Fitting a minibinder to a DUF6879 protein

How does a small protein hold on to a surface where greasy side chains lie among charged ones? Covering leucines and prolines releases ordered water, but covering an arginine or aspartate carries a cost unless a polar partner is supplied. That is the problem posed by this site on a DUF6879 domain-containing protein from Pseudonocardia. The structures here are models, and every effect on binding is a prediction drawn from them, not a measurement.

The target sequence is: MTPEDLDELYRTYEHSAFRLECRDVYAIPGEDPDFDAVLAHKPFPARTVDDDDWLANVHAQVGRGKYFGRVRLLGHPVTDYTRFQLLCYPRENIPAGEDVRILDRHWLAEGDDAWTRQDFWMFDERLVVLQHFDDEGHFLGVSQASDPAPYIAIRRRAVELSVPFDDYRLVPAPRSGVETPERAAS

Our 68-residue starting binder is: MKFDTADEAFDYLREEFKDDPEIVELIDEVKELQRENPDKNYASLLGGKFAQLIYDRDGYWRLYYILD

Structure prediction before any mutation:
């Protein structure tokens, strides 16, 4: 399994592509003027299926009746990177047809920490590609899981605990250091 | 939140943040950009305590809160 094999799978999967997205920061290679606008608190326009290869592919696959989606683990405090994603999801990913769900880390139980830390893609409920990142969020490569069964269970649990993006309301961090879980009704 | 028009949504945002002139200025900037570019969908962070206004594909303007 290589990064190039994963890139091909985004187009060649048969019916379902799912991502568990775990990190608060992923390093952006090179320059990104939209992320720079986020850092500067300046307005920026949405990308579209006509000018972005990722969005064009999502639109094409969903238009063929395939599933393309993610559960986004949202850590606190919200980082500039995750603020950037939260600005992009409703304007870019969701209009392209991506099923974007939020799982707020405040909603996790004590035993949930380990399974919410491994980034992966799952294709067709059987092919699992683990993504590896360093502590700064730089991509290090991929590996294929030998047994998909644990990840099928993780996907099921993550979907169960998450809400669609449109049902999610971001809440401020608690002032006294006491965490109070809150979940938007779906 | 959903609004039938962009003006209603920007009016709601402006009232929400009326006591913060820096945020009101940013809201007015996004409103002007959106008016000048009706085919685009603009977003901005408004001092980190911000709401985002987005044209929904369902024919509504949708307001999202992104708060620190």
């Amino acid at each position: 399994m290589t990064p190039e094999d994963l890139d091909e799978l985004y187009r060649t999967y048969e019916h379902s592509a799912f991502r568990l997205e775990c990190r608060d920061v992923y390093a952006i290679p090179g320059e990104d003027p939209d992320f720079d606008a986020v850092l500067a608190h300046k307005p920026f326009p949405a990308r579209t299926v006509d000018d972005d290869d990722w969005l064009a592919n999502v639109h094409a696959q969903v238009g063929r009746g395939k599933y393309f989606g993610r559960v986004r683990l949202l850590g606190h405090p919200v980082t500039d990177y995750t603020r950037f994603q939260l600005l992009c999801y409703p304007r870019e990913n969701i209009p392209a047809g991506e099923d974007v769900r939020i799982l707020d880390r405040h909603w996790l139980a004590e035993g949930d920490d380990a399974w919410t830390r491994q980034d992966f893609w799952m294709f067709d409920e059987r092919l699992v590609v683990l993504q590896h990142f360093d502590d700064e969020g730089h991509f290090l490569g991929v590996s294929q899981a030998s047994d998909p069964a644990p990840y099928i269970a993780i996907r099921r649990r993550a979907v169960e605990l998450s809400v669609p993006f449109d049902d999610y309301r971001l809440v401020p961090a608690p002032r006294s250091g006491v965490e109070t879980p809150e979940r938007a009704a779906s | 939140m959903k609004f039938d028009t962009a003006d209603e949504a920007f009016d709601y945002l402006r009232e929400e943040f009326k006591d913060d002139p820096e945020i009101v200025e940013l809201i007015d900037e996004v409103k002007e950009l959106q008016r000048e570019n009706p085919d685009k969908n603009y977003a901005s962070l408004l001092g980190g305590k911000f709401a985002q206004l987005i044209y929904d594909r369902d024919g509504y303007w949708r307001l999202y809160y992104i708060l620190d």

Every mutation is in the binder. Each candidate is made from the best design so far and compared with it, and only improvements are carried forward.

Is L45M/Y64F expected to increase affinity for the target?

Result: No, a decrease is expected. The binder's L45 sits against target V38, H41, R83 and L87, while its Y64 covers P90 and F165 and hydrogen-bonds to D166. Methionine is more flexible than leucine and phenylalanine lacks the hydroxyl. Either could matter, but the variant has no reliable modelled position on the target.

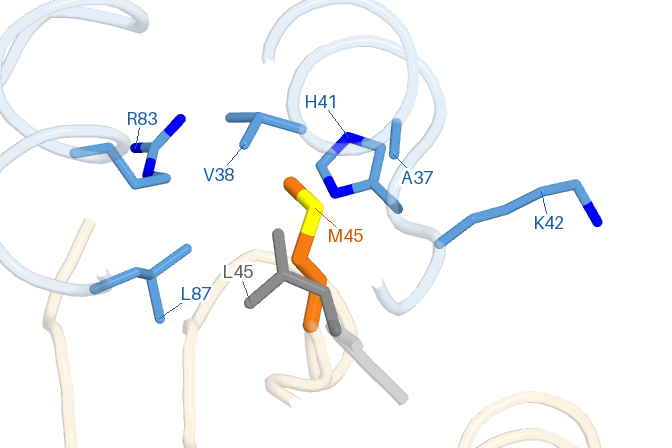
L45M near target V38, H41, R83 and L87, with the old side chain gray, the new one orange and target residues blue. Throughout, dashed lines are the polar contacts of just the one model drawn; the text counts only contacts that most of the models share.

What is the expected effect of I54E/R57D?

Result: Binding is expected to weaken sharply. On the binder's third strand, I54 touches target P90 and R91, and R57 touches P95. The variant's placement is uncertain, but short acidic side chains are probably poor covers for proline rings.

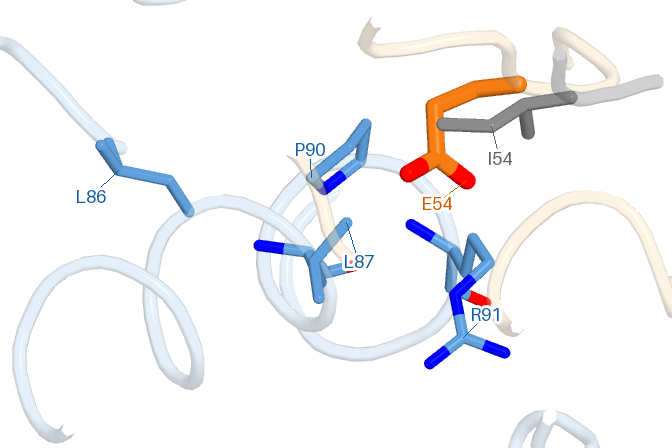
I54E laid onto the earlier pose, near target L87, P90 and R91.

Does L33V/D68Y improve on the best design so far?

Result: No, it is a predicted step backward. L33, on the binder's second helix, rests on target P43, and the terminal D68 forms a salt bridge with target R83. Valine has less reach and tyrosine has no charge, so both contacts may suffer, though no clear arrangement emerges.

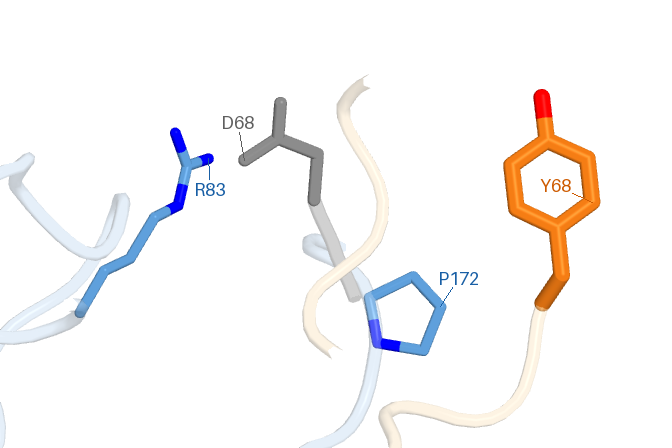
D68Y laid onto the earlier pose, near target R83 and P172.

Should E29K/K40N raise affinity?

Result: No, affinity is expected to fall. The binder's E29 also leans on target P43, while K40, in a loop, only grazes P45. The variant does not dock convincingly, and these modest contacts leave the loss unexplained.

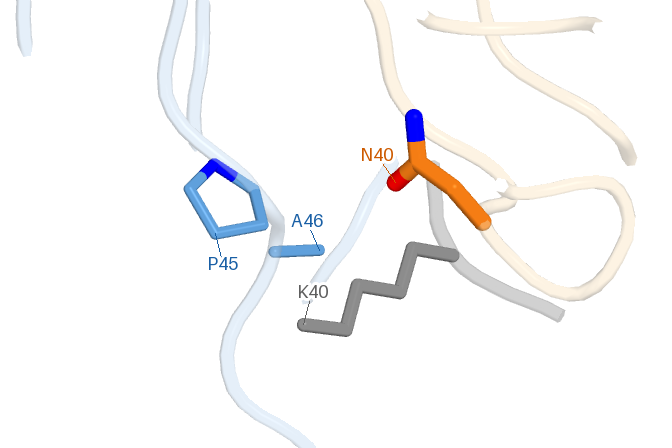
K40N laid onto the earlier pose, near target P45 and A46.

What should I66L/L67R do to binding?

Result: It is expected to diminish it. On the binder's fourth strand, I66 meets target L86 and L170, and L67 meets P172. Leucine gives up the beta branching that suits a strand, and arginine brings charge to a nonpolar contact. Without a trustworthy model of the complex, both remain possible causes.

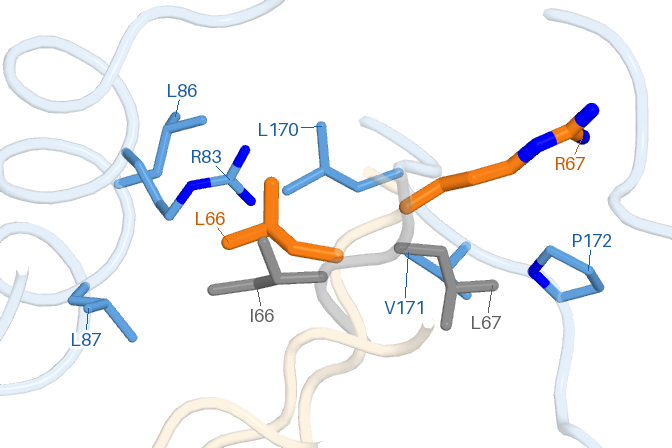
I66L and L67R near target R83, L86, L170 and P172.

Is Y64F/Y65F an improvement?

Result: No, predicted binding is weaker. Each binder tyrosine loses its hydroxyl. Y65 merely brushes target L170, so the bond from Y64 to target D166 is the likelier loss, although the mutations are not separated and the new contacts are unresolved.

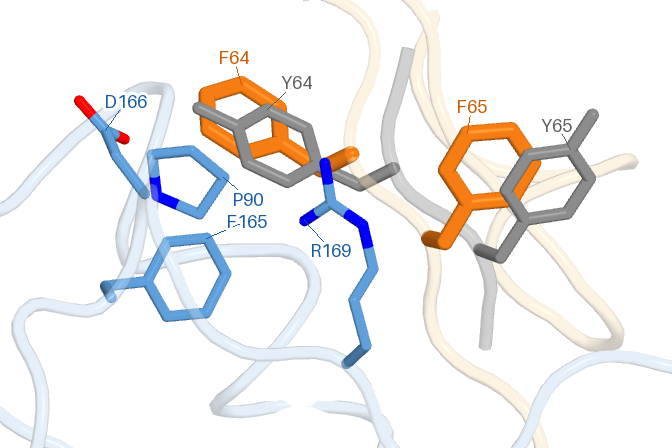
Y64F and Y65F near target P90, F165, D166 and R169.

Is A43E/L45P expected to increase affinity?

Result: No, a large decrease is expected. On the binder's second strand, A43 pairs its backbone with target F44 and tucks its methyl against L87 and R91. Glutamate may crowd that space, while proline at 45 would strain the strand and give up leucine's reach. The variant finds no dependable fit.

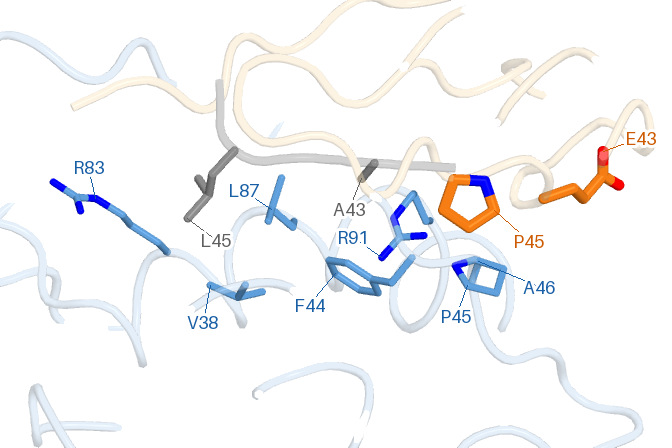
A43E and L45P laid onto the earlier pose, near target V38, F44, L87 and R91.

What effect do we expect from L33R/Y64R?

Result: Much weaker binding is expected. Two charges replace the binder side chains covering target P43, P90 and F165. Arginine could in principle pair with target D166, but no credible complex supports that, and the lost nonpolar packing probably matters more.

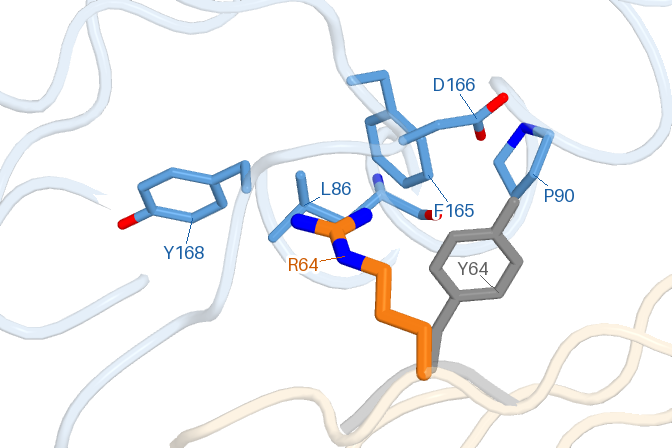
Y64R laid onto the earlier pose, near target P90, F165 and D166.

Does R57Y/Y64L beat the best design so far?

Result: No, it is a large predicted step backward. The binder loses its arginine beside target P95 and its ring beside F165. Leucine is greasy, but it offers neither a flat face nor a hydroxyl for target D166, which may help explain why this variant cannot be placed with confidence.

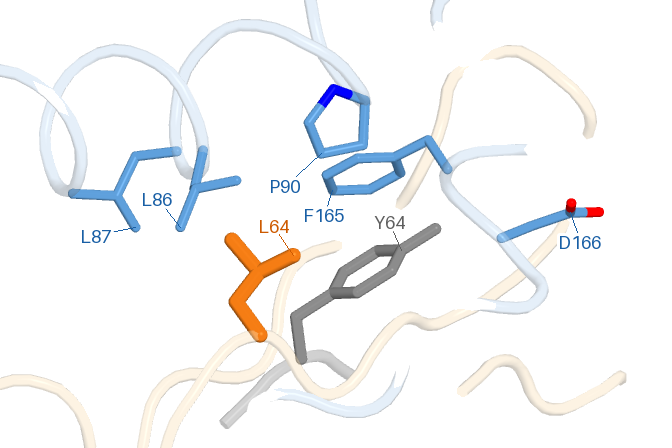
Y64L near target L86, P90, F165 and D166.

Should E29R/I66Q strengthen binding?

Result: No, a steep drop is expected. The binder's charge reverses beside target P43, and a polar amide replaces the isoleucine against L86 and L170. The new geometry is unclear, but burying an amide among leucines would be costly.

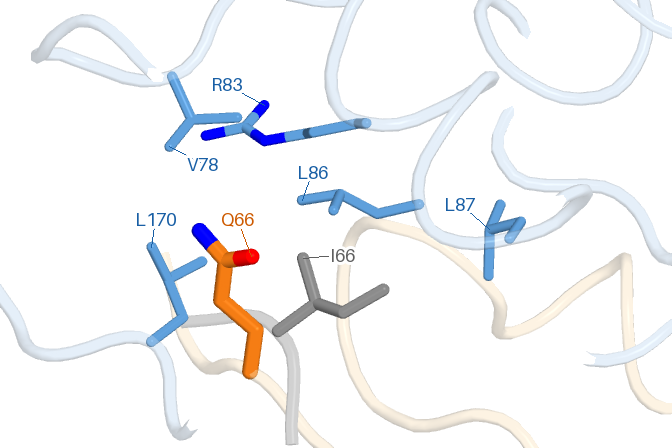
I66Q laid onto the earlier pose, near target L86, L87 and L170.

What is the expected effect of Y65W/I66M?

Result: Binding is expected to weaken. Tryptophan enlarges a binder residue that hardly reaches target L170, and methionine makes its neighbour more flexible, with no settled docking to inspect. Both nonpolar replacements of I66 accompany smaller losses than glutamine does, hinting that greasiness helps and shape matters too, though each has a companion mutation.

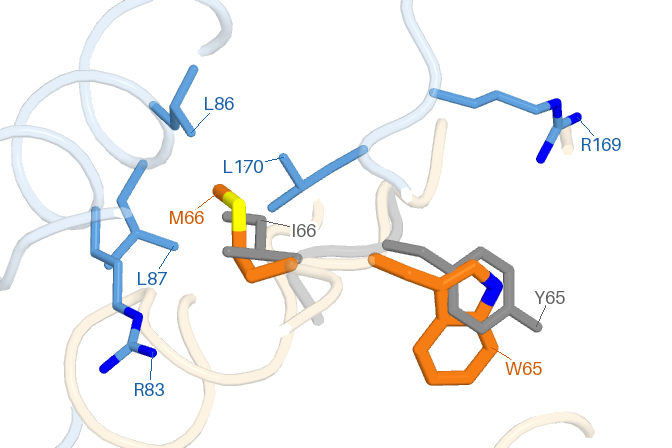
Y65W and I66M laid onto the earlier pose, near target L86, R169 and L170.

Is Y64N an improvement?

Result: No, predicted binding is far weaker, and here one mutation is responsible. Asparagine can hydrogen-bond, but is probably too small to cover target P90 and F165, and the variant's position is left in doubt. Since the phenylalanine candidates lose less than those with arginine, leucine or asparagine, the aromatic ring appears important.

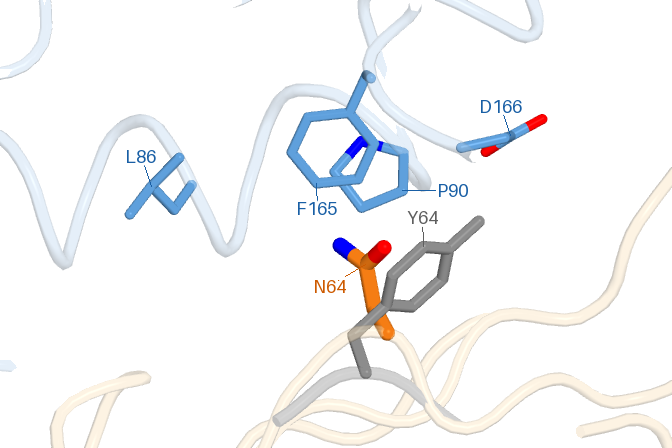
Y64N laid onto the earlier pose, near target P90, F165 and D166.

Is L67W/D68Q expected to increase affinity?

Result: No, a decrease is expected. A bulky ring replaces the binder's leucine at target P172, and a neutral amide cannot keep the salt bridge to R83. Crowding or lost charge could account for it, but the modelled complex is too uncertain to say.

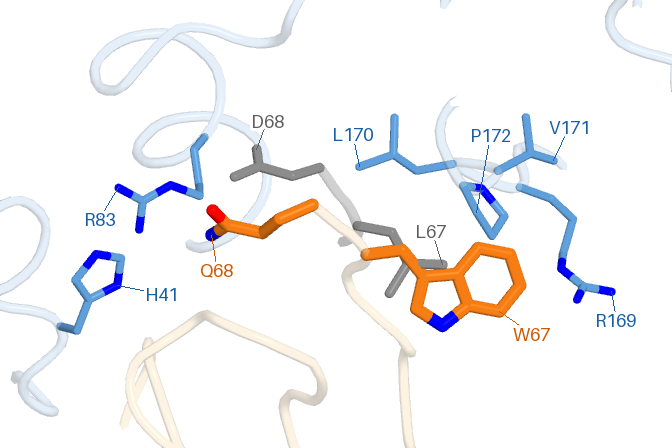
L67W and D68Q near target R83, L170 and P172.

What should D56F do to binding?

Result: It is expected to enhance it, and the mutation is kept. Neither residue at this third-strand position holds a steady target contact, yet the binder shifts. Its A51 and L53 take over from F50 and Q52 on target L87, L53 also reaches P90, and I54 leaves R91. Phenylalanine favors strands more than aspartate does, so the benefit may come indirectly from how this strand sits.

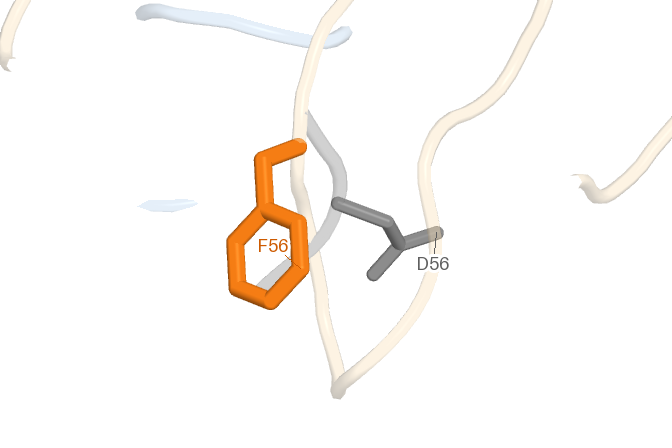
D56F, with no target residue close enough to draw.

Does F17R/L53T improve on the best design so far?

Result: Yes, an improvement is predicted, and both mutations join D56F. Position 17, on the binder's first helix, has no lasting target contact before or after. L53 touches target L87, P90 and R91, whereas the smaller threonine keeps only L87. As the binder moves, its R57 gains contact with P95 and its A51 leaves L87. Threonine suits a strand, but the contacts do not explain the gain or assign it to either mutation.

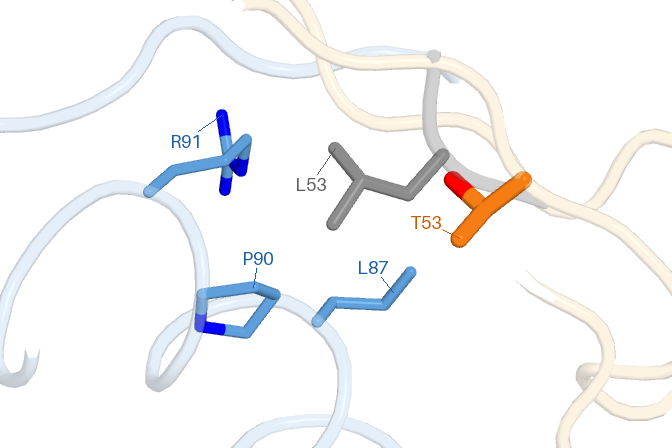
L53T near target L87, P90 and R91.

Should A43D/F50W raise affinity?

Result: No, affinity is expected to fall, so neither is kept. Aspartate loses the binder's backbone bond to target F44 and its packing on F44, L87 and R91. Tryptophan reaches target A173, where F50 only skims R83. In the shifted complex, the binder's S44 bonds to R91, but its N41 lets go of that arginine. As with glutamate, an acid at 43 probably fits poorly.

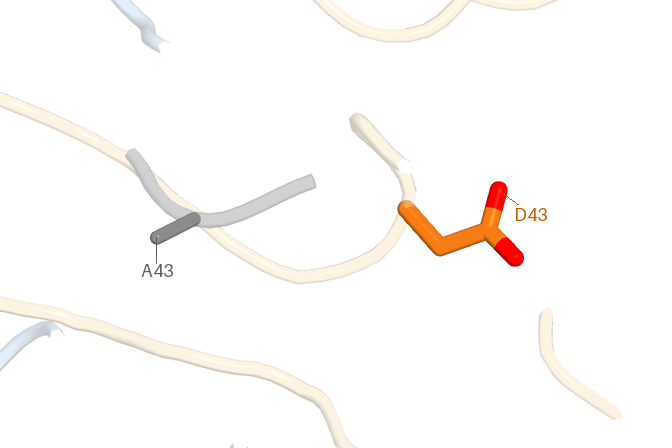
A43D with the old binder laid onto the new pose and no target residue close enough to draw.

What is the expected effect of R35K/G47P?

Result: Much stronger binding is expected, and both mutations are kept. Position 35, on the binder's second helix, stays clear of steady target contact. In the loop after the second strand, G47 has none either, but proline settles against target H41. The binder shifts so that its G48 backbone bonds to D80, E29 meets P43 and A51 returns to L87, while its K40, Y42 and A43 release P45, P43 and R91 respectively. Proline may stiffen the loop in a useful shape, though its share of the gain is not isolated.

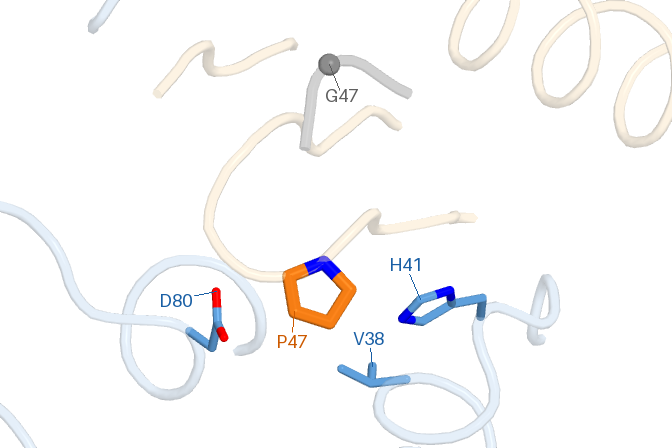
G47P near target V38, H41 and D80, with the old binder laid onto the new pose.

The best design overall carries F17R/R35K/G47P/L53T/D56F, has a confidently modelled interface and is predicted to bind far better than the start.

Its sequence is: MKFDTADEAFDYLREERKDDPEIVELIDEVKELQKENPDKNYASLLPGKFAQTIYFRDGYWRLYYILD

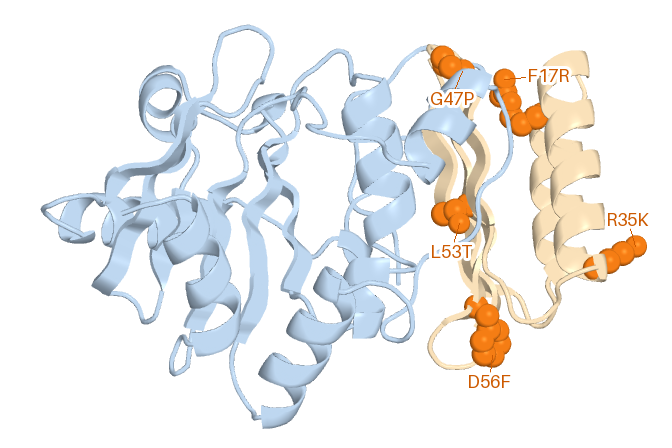
The final complex, with the target pale blue, the binder pale orange and side chains that differ from the start as orange spheres.

What, then, does this target want? The predictions favor backbone pairing from binder N41 and A43 to target A46 and F44, with a small side chain at 43. They favor leucine at 45 against target V38 and L87, binder E29, V30 and L33 over P43, and a proline-containing loop beside H41 and D80.

Across the rest of the site, they favor binder T53 on target L87, Y55 on P90 and R91, and a long, positive R57, which now covers I94 and P95 and forms a salt bridge with D166. Position 64 appears to need an aromatic ring, ideally tyrosine, against target L86 and F165. Branched, nonpolar I66 and L67 suit target L170 and P172, with binder D68 beside R83.

The predictions argue against acids at binder 43, 54 and 57, proline within the second strand, and polar replacements for Y64 or I66, although most of that evidence comes from paired mutations. They also favor exploring positions with no steady target contact, since every improvement here changes at least one.